User: A glutamine on one helix of this bacterial nucleotidyltransferase meets all three binding loops of my nanobody. What surrounds it?

Target: MNPKKRDNFLKALDSLEEAIALPIENQRDIAGIIKNFEFVYELGWKFLKAYLEDQGMESGSPKDVLTKAFQSKIINDEKIWLEIIQARNLSVHTYDRELAEKLVSNIKNDYMNSFRELKNIH

Starting nanobody: QVQLVETGGGLVQAGGSLRLSCAASGNSLEDYLMGWFRQAPGKQRELVAAIELLGLTGYADSVKGRFTISRDNTKGSVYLQMNSLKPEDTAVYYCAAVSVSSTNYEFDYWGRGTQVTVSS

Modelled complex:
Amino acid sequence: MNPKKRDNFLKALDSLEEAIALPIENQRDIAGIIKNFEFVYELGWKFLKAYLEDQGMESGSPKDVLTKAFQSKIINDEKIWLEIIQARNLSVHTYDRELAEKLVSNIKNDYMNSFRELKNIH
Amino acid sequence: QVQLVETGGGLVQAGGSLRLSCAASGNSLEDYLMGWFRQAPGKQRELVAAIELLGLTGYADSVKGRFTISRDNTKGSVYLQMNSLKPEDTAVYYCAAVSVSSTNYEFDYWGRGTQVTVSS
């Protein structure tokens, strides 16, 4: 496995961890958290993809990667990852204050543990 | 592939309400971010509202507070409740979808559209 993909993911995750640990004071803070989330998502599924390929599995799309990772017991909750994919797709196409605030709440409360699980992959 | 069919368009007076429906077939809605777009004559097509698998939603500023997107995954349907309609809401409304298999995050699946006309 390419150790650079793991290292890049961990750096992105650390940045997101730091961002959500600080008080949110304005819309710039919210936008920063969402941008970090988008980056963590991209690096996370690509890291999973590289890991699966190193194990001899073929994979293509984000969904295909997550399905195979779940079937191989590398990740524990396929449904939350399907939600993460769709939240990422939504954030690309629309931005409004209510969505941004709810997405930040979901990142903190529901998505972070799924990203943290990927730390266990070596 | 998902196939999308819109219903519920029509003529309504300003201040009135309409409910648009989008029936999906071919694939489960669980694999799609769902959205409503509209296109007024001479205007570019614009995203009105979108909803993902577990109910997170986004809206265009021009419809916020008046329109509500919802989904029923068991029926395979997506809805747009349109309240307090204005003449500027007159457009063809399209149901559209982004697959979780997409790597470019684009809406690649589209219905044929339904006309909404709001009279003064």

Model: That is target Q86, numbering each chain sequentially rather than by an antibody scheme. Its helix also presents acidic E83, hydrophobic L90 and aromatic H93, with target S61, P62 and K63 alongside, facing the binder's CDR3. All structures and shifts in binding here come from computation, not experiment.

User: What does G58A do in the first trial?

Model: It leaves predicted affinity about the same. Alanine settles against target T94, D96 and L99, which the CDR2 glycine only grazes, but binder L47 loses target H93. The starting design stays.

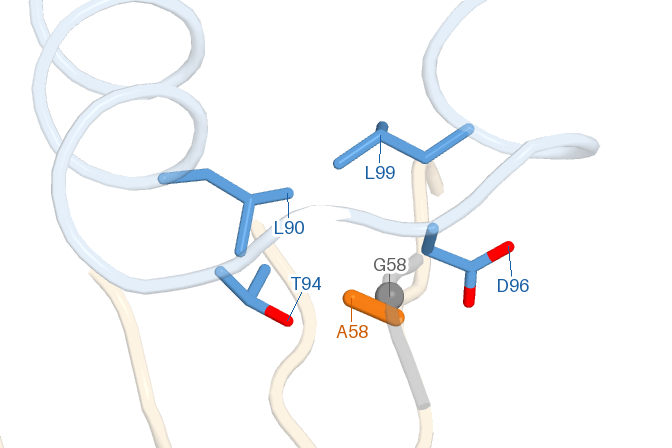
G58A near target L90, T94, D96 and L99, with the old residue gray, the new orange and the target blue. In every panel, a dashed line is a polar contact in that particular model; the text goes by what most predictions agree on, which may be fewer bonds.

User: And G58I with S101G?

Model: The predicted effect is strongly negative. Both original residues only brush the target, and the variant has no reliable pose to show which change hurts. Neither is kept.

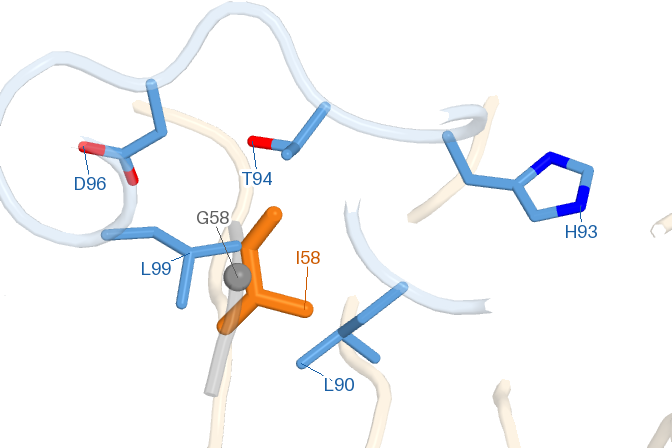
G58I beside target L90, H93, T94, D96 and L99.

User: What about S101Y with Y105F?

Model: This pair underperforms badly in silico and is dropped. Phenylalanine lacks the hydroxyl that probably links binder Y105 to target E42, and tyrosine adds bulk at 101, but without a dependable pose either explanation is a guess.

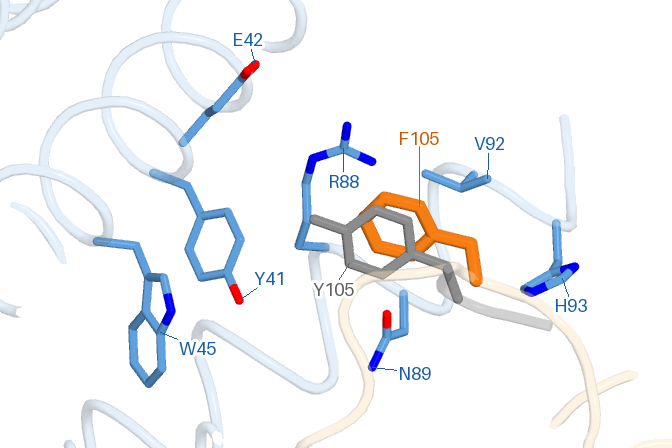
Y105F among target residues including E42, R88 and H93.

User: How does L56D fare?

Model: It is expected to reduce affinity, so leucine stays. In CDR2, L56 nestles among target L90, L99, K102 and L103. Aspartate trades that for a salt bridge to K102, and the pose shifts. One charge pair apparently cannot replace the hydrophobic packing.

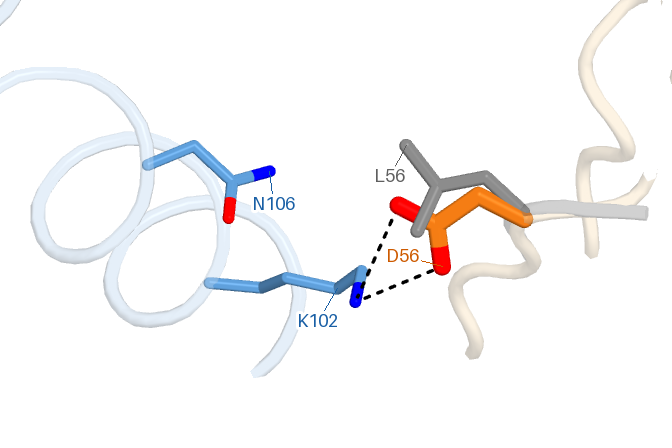
L56D near target K102 and N106, with the old binder laid onto the new pose.

User: What happens with S101D?

Model: The predicted effect is positive, making this the best design so far. Serine hardly reaches the target, whereas aspartate rests against target S61 and P62 and hydrogen-bonds to S61 and the K63 backbone. A longer hydrogen-bond acceptor seems to suit this start of a helix, where backbone NH groups are often free.

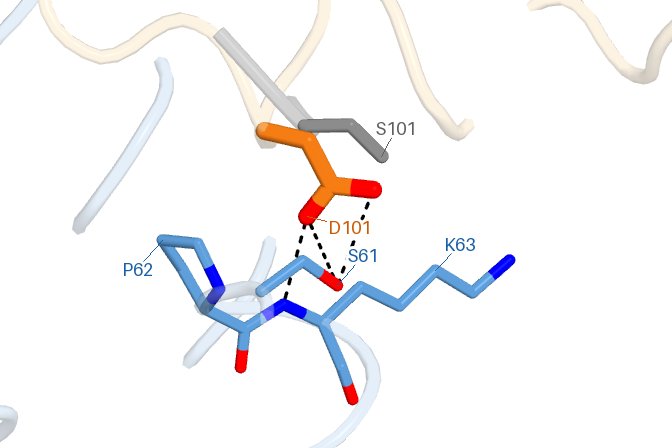
S101D beside target S61, P62 and K63.

User: And L56I on that design?

Model: It is expected to reduce affinity sharply and is discarded. Isoleucine keeps target K102 but loses L90, L99 and L103. It branches closer to the backbone, which suggests that this patch needs leucine's shape as well as its oiliness.

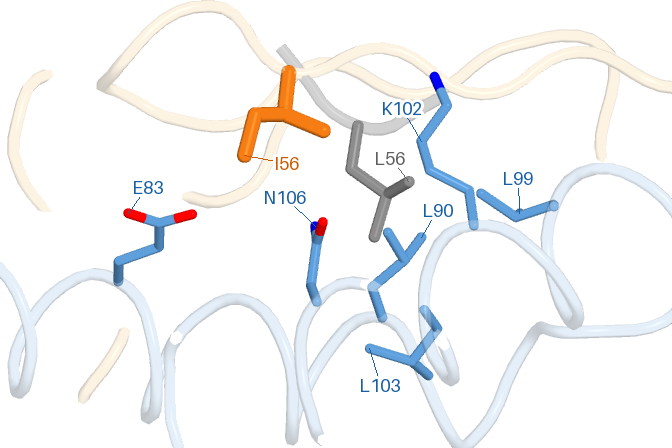
L56I with target residues including L90, L99, K102 and L103.

User: What does L53F do?

Model: It underperforms by a wide margin in silico, so L53 remains in CDR2. The backbone hydrogen bond to target Q86 survives, but packing against target K79 and L82 disappears. The rigid ring may fit poorly here.

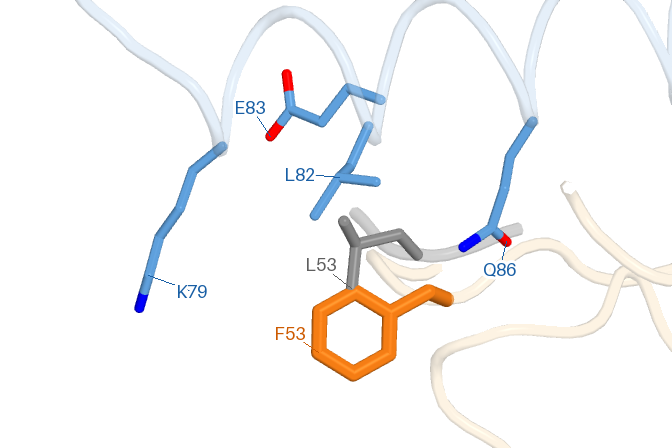
L53F near target K79, L82, E83 and Q86.

User: How about E52R with S99V?

Model: The predicted effect is strongly negative, and both are dropped. Binder E52 in CDR2 sits near the like charge of target E83. Arginine turns that into a salt bridge and hydrogen-bonds to target N106 and Y111, while binder position 99 skims target N89 either way. Contacts lost elsewhere, with target K63, K79 and Q86, may outweigh the gains, but neither change can be singled out.

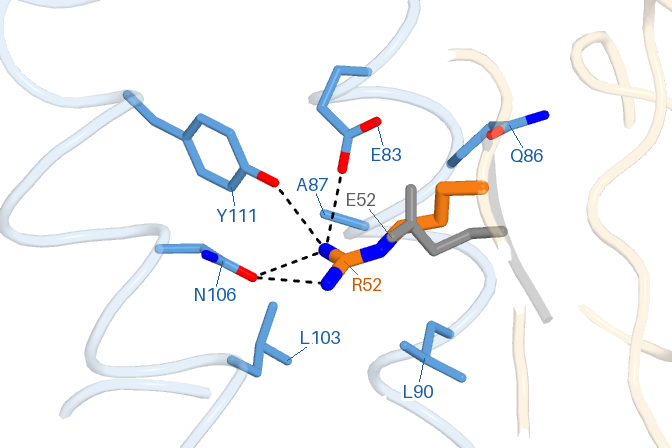
E52R among target residues including E83, Q86, N106 and Y111.

User: And E52K with Y105R?

Model: Together they outperform in silico, joining D101 in the best design so far. Lysine removes the like-charge pairing, lies along target E83, Q86 and A87, and hydrogen-bonds to N106. In CDR3, arginine gives up tyrosine's bond to target E42 but gains a salt bridge to E38 and hydrogen bonds to S91 and the R88 backbone, despite R88's positive charge. Either change, or both, could be responsible.

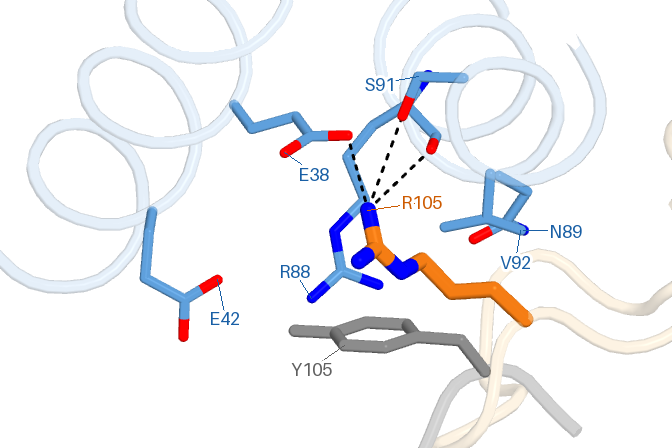
Y105R near target E38, E42, R88, N89, S91 and V92.

User: What does L53F do in this background?

Model: It is again expected to reduce affinity greatly, so leucine stays. This time the ring retains target K79 and L82, but binder E30 loses its salt bridge to K79, and binder R105 its bond to the target R88 backbone. The extra bulk perhaps disturbs other contacts.

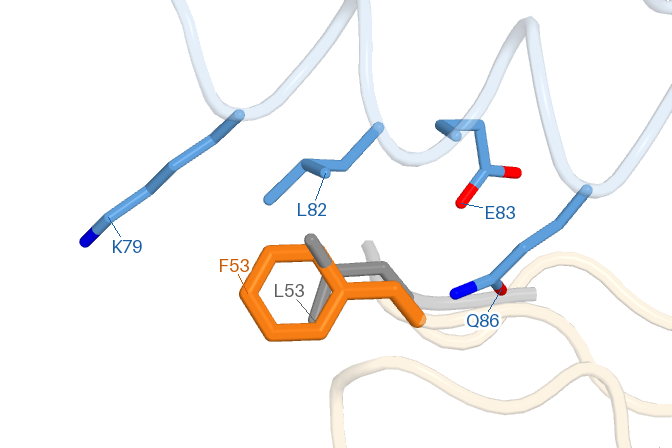
L53F beside target K79, L82, E83 and Q86.

User: And G58A on the same design?

Model: The predicted effect is now strongly negative, and glycine is retained. Alanine only grazes target L99, while binder E30 loses target K79 and binder L56 loses target N106. The local contacts hardly explain so large a drop, but a change tolerated in one background can evidently be costly in another.

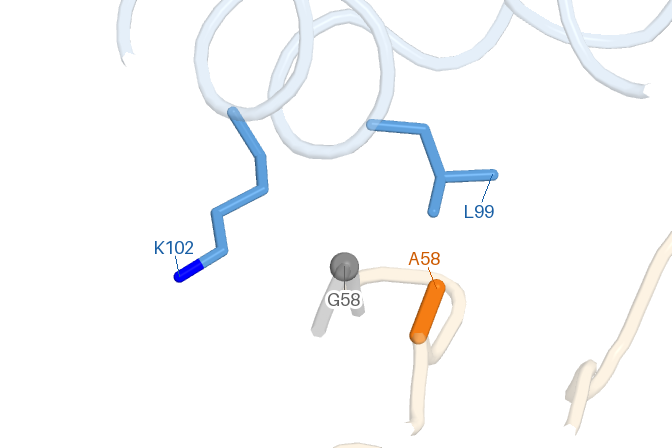
G58A near target L99 and K102.

User: What about Y59F with D101S?

Model: The pair underperforms heavily in silico and is set aside. Binder Y59 has only glancing contacts beforehand, whereas D101 hydrogen-bonds to target S61. Losing that bond is a plausible cause, but the changes are not separated and no trustworthy pose emerges.

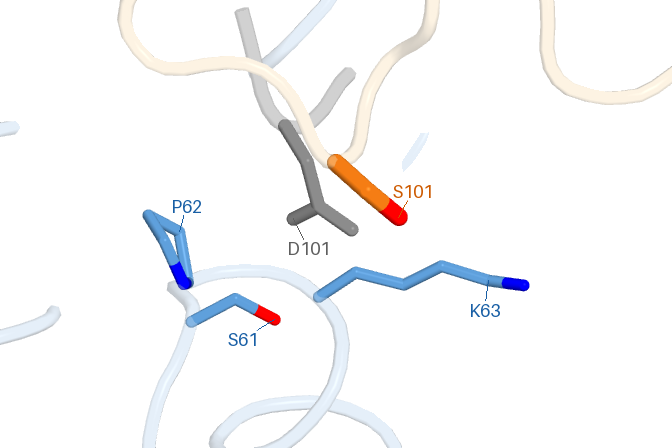
D101S beside target S61, P62 and K63.

User: How does K52S fare?

Model: It is expected to enhance affinity, giving a new best design so far. Serine gives up target A87 and N106 but hydrogen-bonds to E83 and still touches Q86. Binder L53 gains a backbone bond to target E83, and binder L56 reaches target A87. A small polar residue may let CDR2 settle against the helix, with no positive charge required.

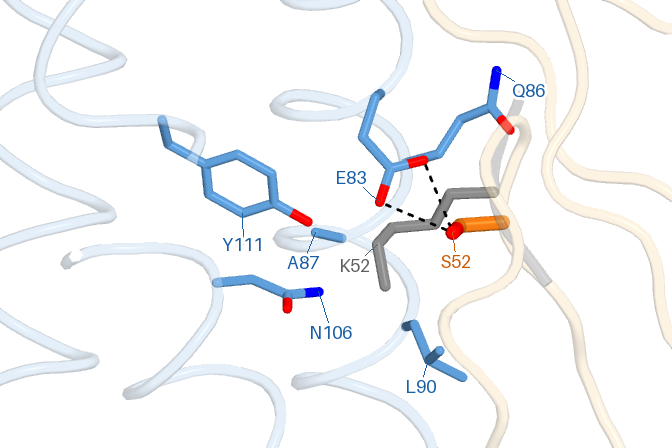
K52S among target residues including E83, Q86, A87 and N106.

User: And D101N?

Model: The predicted effect is neutral, so aspartate stays. Asparagine keeps both hydrogen bonds, to target S61 and the K63 backbone, suggesting that they matter more than the charge.

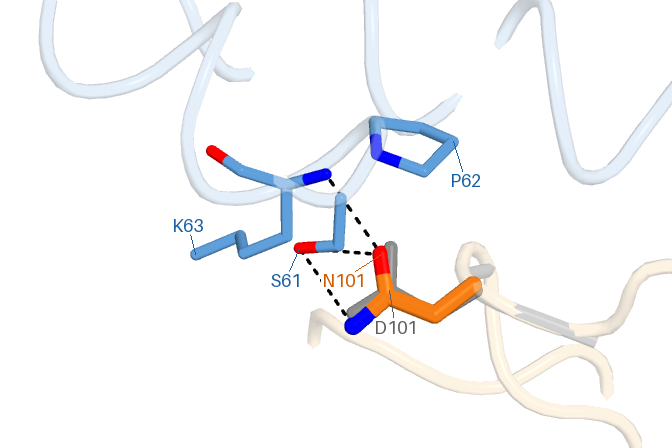
D101N near target S61, P62 and K63.

User: What about a trial of S52T with L53I?

Model: It performs about equally in silico and is not carried forward. Threonine preserves the hydrogen bond to target E83. Isoleucine keeps target K79 and adds packing against E83 and Q86, though its backbone bond to E83 is lost. Together, these similar side chains appear tolerated.

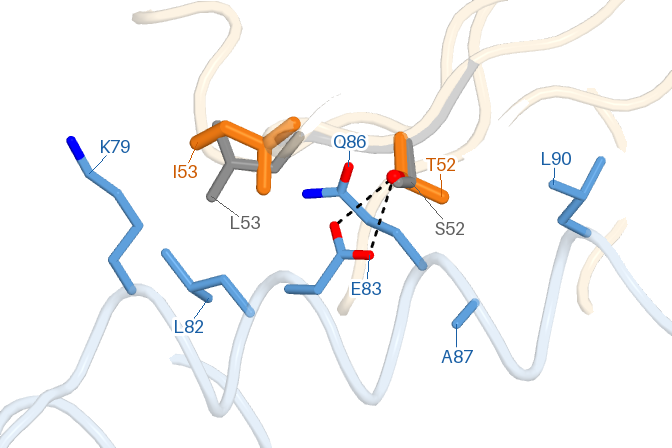
S52T and L53I with target K79, L82, E83, Q86, A87 and L90.

User: Which design is best overall, and what does this target want?

Model: The best carries E52S, S101D and Y105R, and far outperforms the starting nanobody in silico, with a confidently modelled interface.

Final nanobody: QVQLVETGGGLVQAGGSLRLSCAASGNSLEDYLMGWFRQAPGKQRELVAAISLLGLTGYADSVKGRFTISRDNTKGSVYLQMNSLKPEDTAVYYCAAVSVDSTNREFDYWGRGTQVTVSS

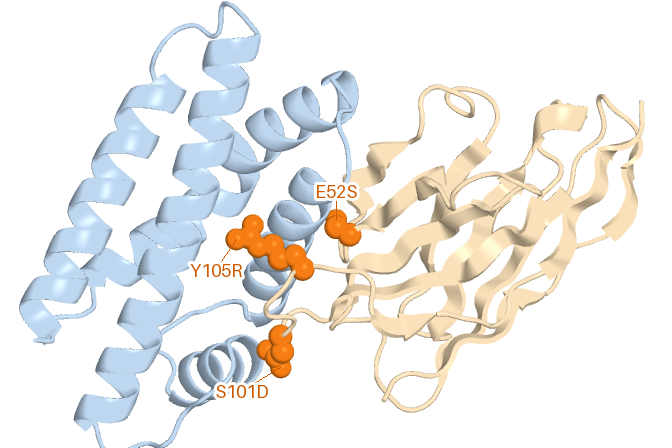
The final complex, with the target pale blue, the binder pale orange and side chains that differ from the start as orange spheres.

The predictions favor a binder that holds target Q86 through backbone hydrogen bonds from E30 and L53, with L33 and V100 packed around it and L47 and F107 against target H93. In CDR2, they favor a small hydroxyl side chain at 52 for target E83, an aliphatic one at 53 beside target K79, leucine at 56 for the target's L90, L99 and L103 patch, and glycine at 58. In CDR3, they favor aspartate or asparagine at 101 for target S61 and the K63 backbone. Arginine at 105 lies along target R88, N89 and V92, though its own benefit is never isolated and its salt bridge is absent from the final model.

They disfavor phenylalanine at binder position 53 and aspartate or isoleucine at 56, and they caution against gaining a salt bridge at the cost of existing packing.